# Fitting a minibinder to a hemerythrin-like protein

A tryptophan on one of the target's helices offers a broad, flat ring for a binder to rest against. Around it lie greasy side chains, polar groups and charges of both signs. The target is a hemerythrin-like domain-containing protein from Geomonas, possibly a single domain of it, and the binder is a helical minibinder of 64 residues. All structures and outcomes here are computed predictions, not experimental measurements.

Target sequence: MPIIEWNAGFMLGIGEIDQHHKQLVQLLNDTYDEFRAGARIGLPVIEQLIDHAERIFTLEEQLMREVCYPQLGEHLNEHEGFTSRIGGFKANYTNSEGTSIELLWFLCNWVTHHLRETDAELAQFIEVHKIQKRLRKPVQPRR

Starting binder: MSMEERIPEKLIDFIVELLRRLIKEEAEGGSEEASREIAEILRVLPRMFSPEQYDEVMRRLASA

Predicted complex (target, then binder):
Amino acid sequence: MPIIEWNAGFMLGIGEIDQHHKQLVQLLNDTYDEFRAGARIGLPVIEQLIDHAERIFTLEEQLMREVCYPQLGEHLNEHEGFTSRIGGFKANYTNSEGTSIELLWFLCNWVTHHLRETDAELAQFIEVHKIQKRLRKPVQPRR
Amino acid sequence: MSMEERIPEKLIDFIVELLRRLIKEEAEGGSEEASREIAEILRVLPRMFSPEQYDEVMRRLASA
């Protein structure tokens, strides 16, 4: 059974972001399954997580700027917190059960919170923003 | 049975089972590697867990 069950509650309705989020959750589930089978989490996995997160954060930050998201600062704090914490795991890496457990604990809790709550707030704002733009957009033919 | 296991609870369950296996290996075979891994896991738990979660893990390890 996966540690994070992918479901509709993770879906934001933003296709490219939803695809990357699903890939991140799959990476975490695969990592957990391998750890349960006796593998320790290695540096290549940590580097994969950083790469996935950077792609996701770039997309989210571009979108937040595009729509002038009022909670941009709070959202960026979570991205910076992730980057700082995962960077610490990489910089101080030891190949131990303790490191693997601490990393999985952090990742599973952070990803679930960020995707289901923080990104959901962004998605709600974007949906309202699209509606407001459509209603305020006058028909102005250029003649 | 909508006792949905939260991700923290699933991971706590696994950590308890892992520690039980390592403690058994140490007790039965005298494994120095098992002893070292137990010490490393116990060292990181206070950074991960609330005091309540830590006490839960210790309680479960102490029970047969």

At the start, the binder's Pro8, Leu11, Ile12, Met48, Phe49 and Gln53 gather around that tryptophan, Trp105. The binder's second helix also supplies salt bridges, from Glu33 and Glu37 to target Arg40 and from Arg47 to target Glu102. Each trial alters the best design so far and is compared with it.

## 1. F49Y

How much can one added hydroxyl matter? F49Y gives a far poorer predicted binder. Phe49, in a binder loop, lies against target Trp105. A polar tip may be unwelcome there, but the variant cannot be placed reliably on the target, so the cause is uncertain.

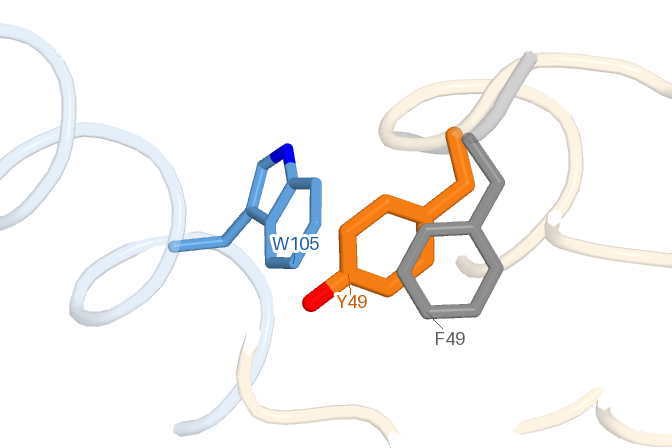
F49Y overlaid on the earlier pose, with the old side chain gray, the new one orange and target Trp105 blue. Only one of the repeated predictions is pictured each time, with dashes for its possible hydrogen bonds; the description keeps to bonds found in a majority of the models.

## 2. F14V+E37I

What if a ring shrinks and an acid turns hydrophobic? With F14V+E37I, predicted affinity is much lower. Binder Phe14, on the first helix, touches target Phe35 and Arg36, while binder Glu37 pairs with target Arg40 and hydrogen bonds to the backbone of Glu97. An isoleucine side chain can make neither polar link. No dependable pose emerges, however, and either substitution could be responsible.

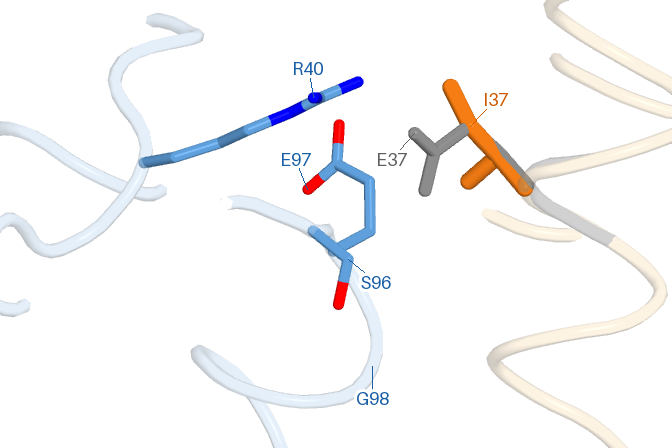
E37I overlaid on the earlier pose, near target Arg40, Ser96, Glu97 and Gly98.

## 3. E4L

Does a leucine near the start of the first helix make a difference? E4L leaves predicted affinity about the same. Binder Glu4 has no consistent partner, whereas leucine reaches target Thr112. The added contact brings no clear benefit, and the starting design stays.

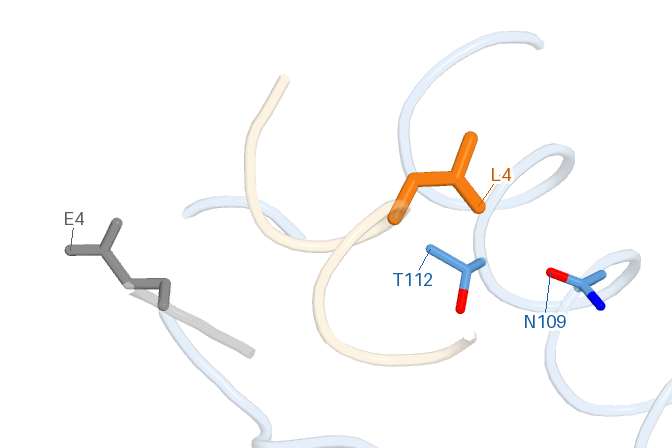
E4L near target Asn109 and Thr112, with the old binder overlaid on the new pose.

## 4. L18E+V44T

What happens when two hydrophobic side chains become polar? L18E+V44T is a poorer predicted binder. On the first helix, Leu18 only grazes the target, and its replacement puts a negative charge near target Glu97. On the second, Thr44 touches target Glu102 where valine met Gly98, and binder Glu40 gains a hydrogen bond to target Ser96. Charge repulsion is a plausible cause, though it is not tested alone.

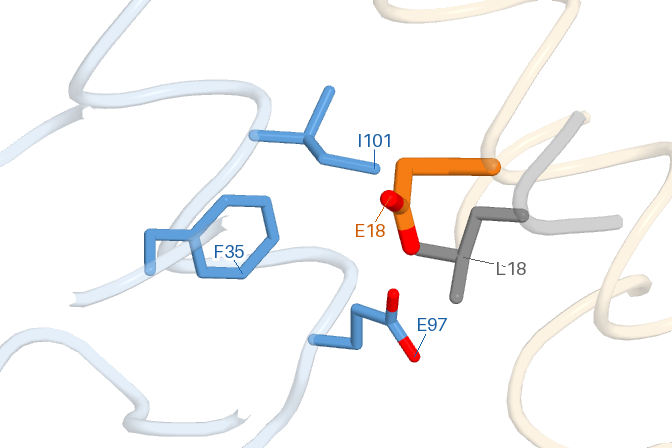
L18E beside target Phe35, Glu97 and Ile101.

## 5. E37A+M48Y

How does the second helix fare with one smaller and one larger side chain? Predicted affinity is lower for E37A+M48Y. Binder Ala37 lacks the glutamate's links to target Arg40 and Glu97. Binder Tyr48 hydrogen bonds to target Glu102 but gives up methionine's contacts with Ile101 and Trp105. The whole binder also sits differently, so the cost is hard to assign.

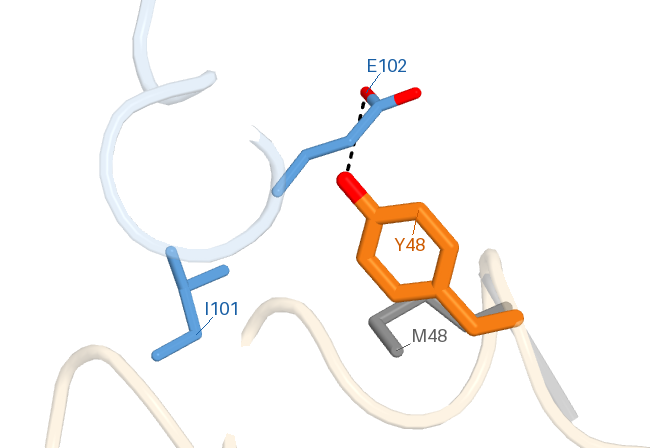
M48Y near target Ile101 and Glu102, with the old binder overlaid on the new pose.

## 6. F14V+M48I

What about branched hydrophobic side chains at positions 14 and 48? F14V+M48I is a better predicted binder and becomes the best design so far. Binder Val14 retains target Phe35 and Arg36 and adds Tyr32. Binder Ile48 leaves target Ile101 and Glu102 but keeps its packing and backbone hydrogen bond with Trp105. Compact side chains may settle more easily against these rings, although neither substitution can be credited alone.

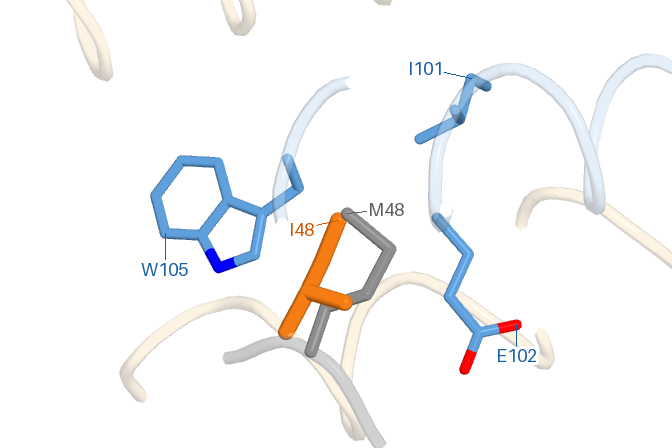
M48I beside target Ile101, Glu102 and Trp105.

## 7. E37I+F49I

How does isoleucine suit positions 37 and 49? E37I+F49I has far lower predicted affinity. It removes the acid that links to target Arg40 and Glu97, along with the loop's ring against target Trp105, and no trustworthy pose remains. E37I is shared with trial 2, which casts suspicion on it without isolating it.

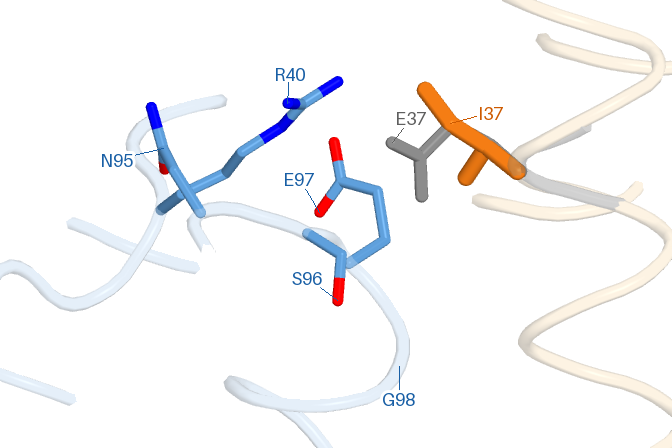
E37I overlaid on the earlier pose, near target Arg40 and Asn95 through Gly98.

## 8. K10Q

Does it matter whether position 10 carries a charge? Predicted affinity is higher with K10Q, which is carried forward. On the first helix, lysine and glutamine both rest against target Ile3. Elsewhere, binder Leu18 gains target Phe35 and binder Ile7 loses target Cys108. A neutral amide may be easier to hold beside a hydrophobic residue, but the contacts offer no clear explanation.

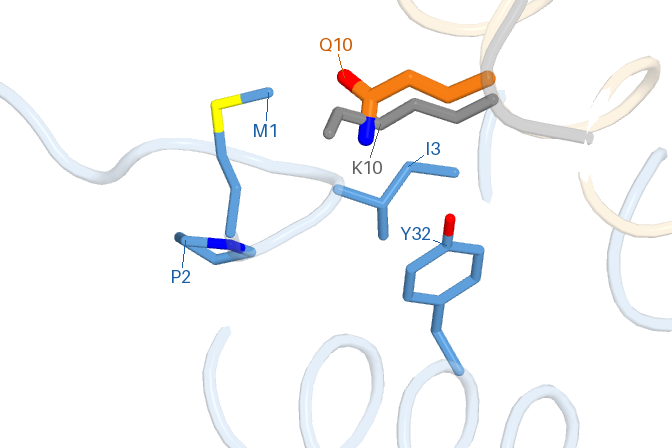
K10Q near target Met1, Pro2, Ile3 and Tyr32.

## 9. P8A+L45Y

What comes of replacing the first helix's proline while adding a ring to the second? P8A+L45Y makes a poorer predicted binder. Binder Ala8 touches target Trp105 as proline does. Binder Leu45 merely brushes target Ile101, and tyrosine finds no lasting partner. Binder Arg21 gains a salt bridge to target Glu97, while packing on target Ile4 and Phe35 is reduced. The tyrosine might disturb the binder's own core, but the two effects cannot be separated.

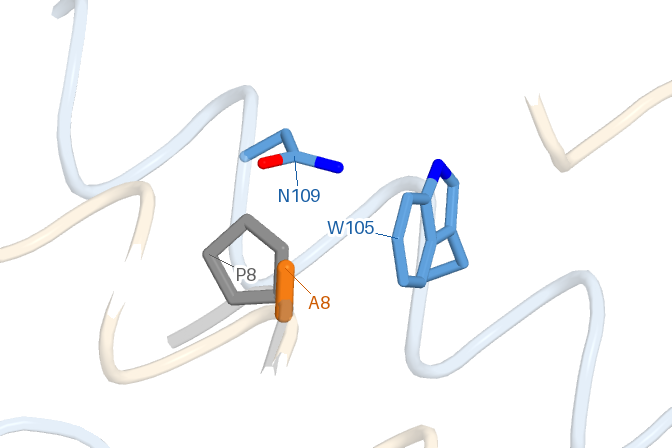
P8A beside target Trp105 and Asn109.

## 10. E33F+E37N

What if two acids on the second helix become neutral? Predicted affinity is far lower with E33F+E37N. Binder Phe33 leans on target Arg40, and binder Asn37 hydrogen bonds to both Arg40 and the Glu97 backbone, but neither can form a salt bridge. Binder Arg6 also parts from target Glu5. Since contact with Arg40 survives, the missing charge is a likely cause.

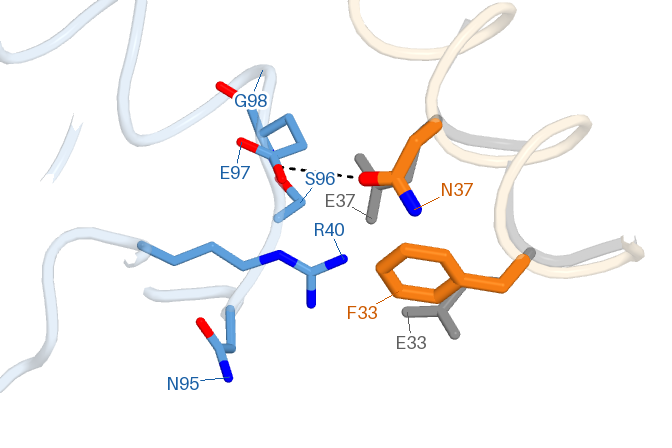
E33F+E37N near target Arg40 and Asn95 through Gly98.

## 11. E4L

How does E4L behave in the present background? This time it yields a poorer predicted binder. Binder Glu4 now touches target Thr112 and forms a salt bridge with Arg116, despite the nearby acid Glu117. Leucine keeps only Thr112, and binder Leu18 slips off target Phe35. Which loss matters is unclear, but a substitution's effect can evidently depend on the rest of the design.

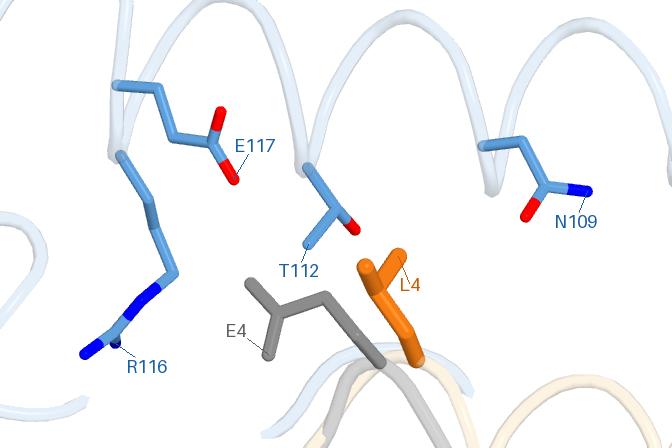
E4L among target Asn109, Thr112, Arg116 and Glu117.

## 12. P8Q

What does glutamine do in place of the proline? P8Q is a far better predicted binder and becomes the best design so far. Binder Gln8 stays against target Trp105 and extends to Asn109, packing against it and forming a hydrogen bond. Binder Ile12 also regains Trp105, although some contacts elsewhere lapse. Glutamine probably fits because it is long enough to lie along the ring and still offer its amide to a polar partner.

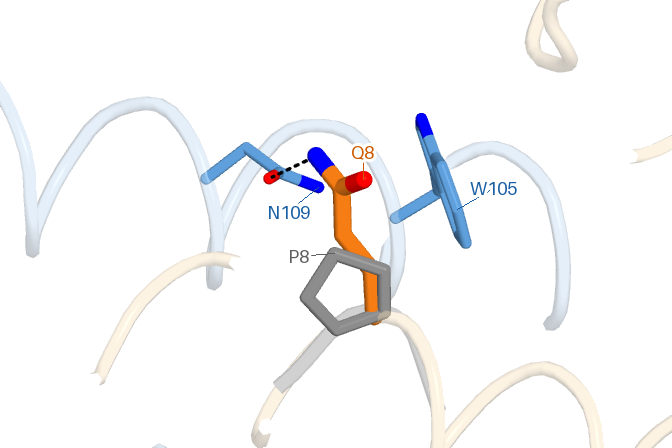
P8Q beside target Trp105 and Asn109.

## 13. L11A

Does size matter in the middle of the first helix? With L11A, predicted affinity is much lower. Binder Leu11 spans target Ile3, Tyr32 and Trp105, while alanine reaches only Trp105. The binder's Gln8, Ile12 and Val14 lose packing too, and a new salt bridge from binder Glu17 to target Arg36 does not compensate. Leucine seems to fill a hydrophobic hollow and help seat its neighbours.

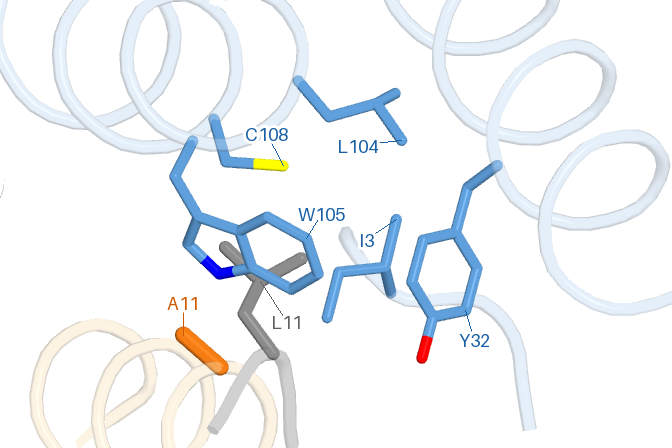
L11A among target Ile3, Tyr32, Leu104, Trp105 and Cys108.

## 14. E40D

What if an acid is shortened by one carbon? Predicted affinity is essentially unchanged by E40D, which is not kept. Either side chain on the second helix only skims target Ser96 and Gly98. Binder Glu4 loses its salt bridge to target Arg116 at no evident cost, so that bridge alone is unlikely to explain trial 11.

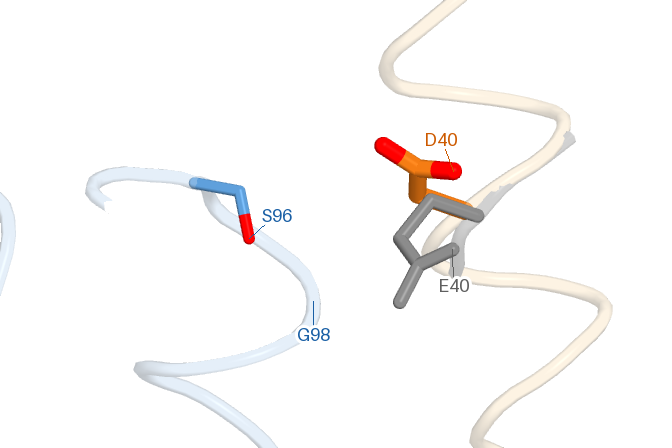
E40D near target Ser96 and Gly98.

## 15. E17A+E40D

And if an acid on the first helix is removed as well? E17A+E40D is about as good a predicted binder as the best design so far, which stays. Neither glutamate nor alanine at binder position 17 holds on to the target. Binder Asp40 now hydrogen bonds to target Ser96 and the Gly98 backbone, while binder Glu4 again loses its salt bridge. Surface hydrogen bonds may gain little because they replace bonds to water.

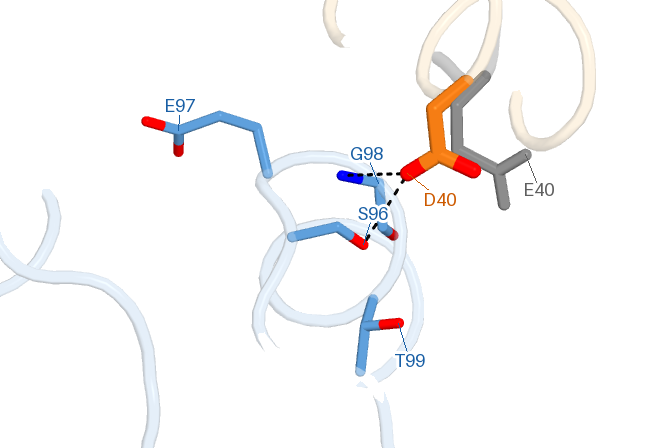
E40D beside target Ser96, Glu97, Gly98 and Thr99.

## 16. I7L+L11W

How does the site respond to a bulkier, reshaped first helix? I7L+L11W is a much poorer predicted binder. Binder Trp11 keeps target Tyr32 and Trp105 but trades Ile3 for Leu104, and binder Leu7 leaves target Thr112 for Cys108 and Asn109. Binder Gln8 loses both its Trp105 contact and its hydrogen bond to Asn109. The large ring may push the helix out of position, though I7L could contribute.

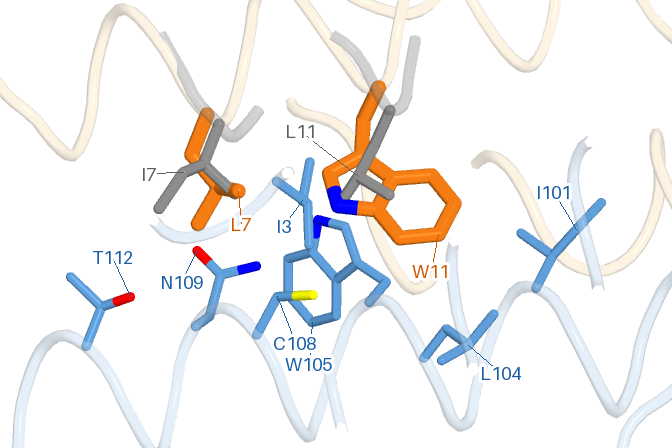
I7L+L11W among target Ile3, Leu104, Trp105, Cys108, Asn109 and Thr112.

## 17. F49M

Does the loop need an aromatic ring? F49M leaves predicted affinity roughly level, and phenylalanine stays. Methionine also lies against target Trp105, and binder Ile15 joins it there, while binder Glu4 loses its salt bridge. A flexible nonpolar side chain apparently suffices, which fits the idea that the hydroxyl is the trouble in trial 1.

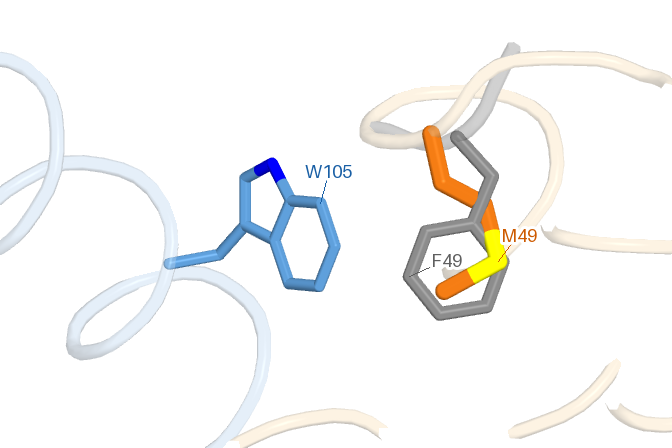
F49M beside target Trp105.

## 18. Q8D

How does aspartate compare with glutamine at position 8? Predicted affinity is far lower for Q8D. Binder Asp8 holds neither target Trp105 nor Asn109, and binder Ile7 and Leu11 lose target Thr112 and Tyr32, respectively. Aspartate is probably too short to follow glutamine's path, and its charge would be costly to shield from water beside the ring.

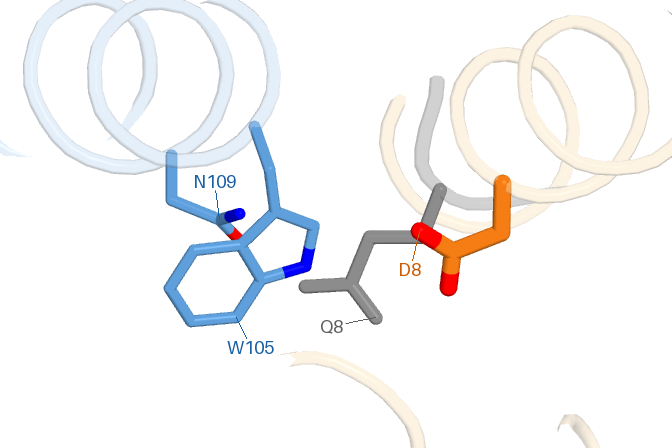
Q8D near target Trp105 and Asn109.

## 19. L18F+E33K

What follows from pairing a new ring with a charge reversal? L18F+E33K is a poorer predicted binder. Binder Phe18 keeps target Glu97 and adds Phe35, and binder Arg21 pairs with Glu97. However, binder Lys33 loses the glutamate's salt bridge to target Arg40, and binder Glu37 leaves target Ser96. The reversed charge is the likelier culprit, although the pair does not prove it.

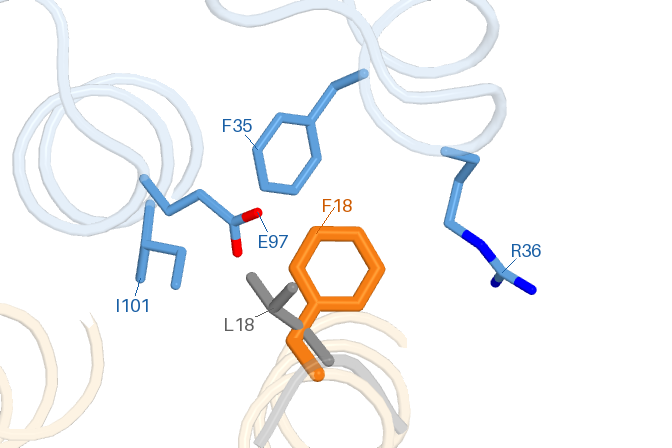
L18F among target Phe35, Arg36, Glu97 and Ile101.

## What this target wants

The best design overall carries P8Q+K10Q+F14V+M48I. It is a far better predicted binder than the start, and its interface is modelled with confidence.

Its sequence: MSMEERIQEQLIDVIVELLRRLIKEEAEGGSEEASREIAEILRVLPRIFSPEQYDEVMRRLASA

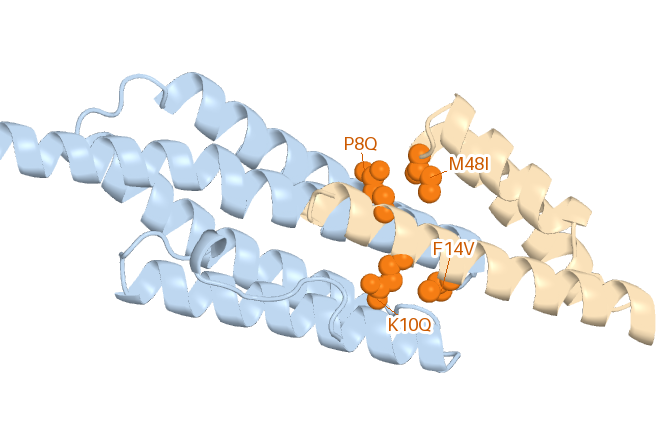
The whole final complex, with the target pale blue, the binder pale orange and the side chains of P8Q+K10Q+F14V+M48I as orange spheres.

The predictions favor a closely fitted, largely hydrophobic surface around target Trp105, Ile3 and Tyr32. Binder position 11 suits leucine: alanine appears too small, and tryptophan, tried only alongside I7L, may be too large. Binder Val14 and Ile48 are favored as a pair. Loop position 49 accepts phenylalanine or methionine, but tyrosine is best avoided.

Beside that surface, they favor neutral amides. Binder Gln8, lying along target Trp105 and hydrogen bonding to Asn109, brings the largest rise in predicted affinity, while a short acid there is strongly disfavored. At binder position 10, glutamine is preferred to lysine.

Facing target Arg40, they favor keeping binder Glu33 and Glu37. Every variant that replaces either has lower predicted affinity, although each carries two substitutions. With the same caveat, they discourage an acid at binder position 18, near target Glu97. Binder Glu4 is preferred to leucine once it engages the target, while positions 17 and 40 tolerate the substitutions tried. Above all, the predictions favor side chains that preserve the fit around Trp105 and the negative charge opposite Arg40.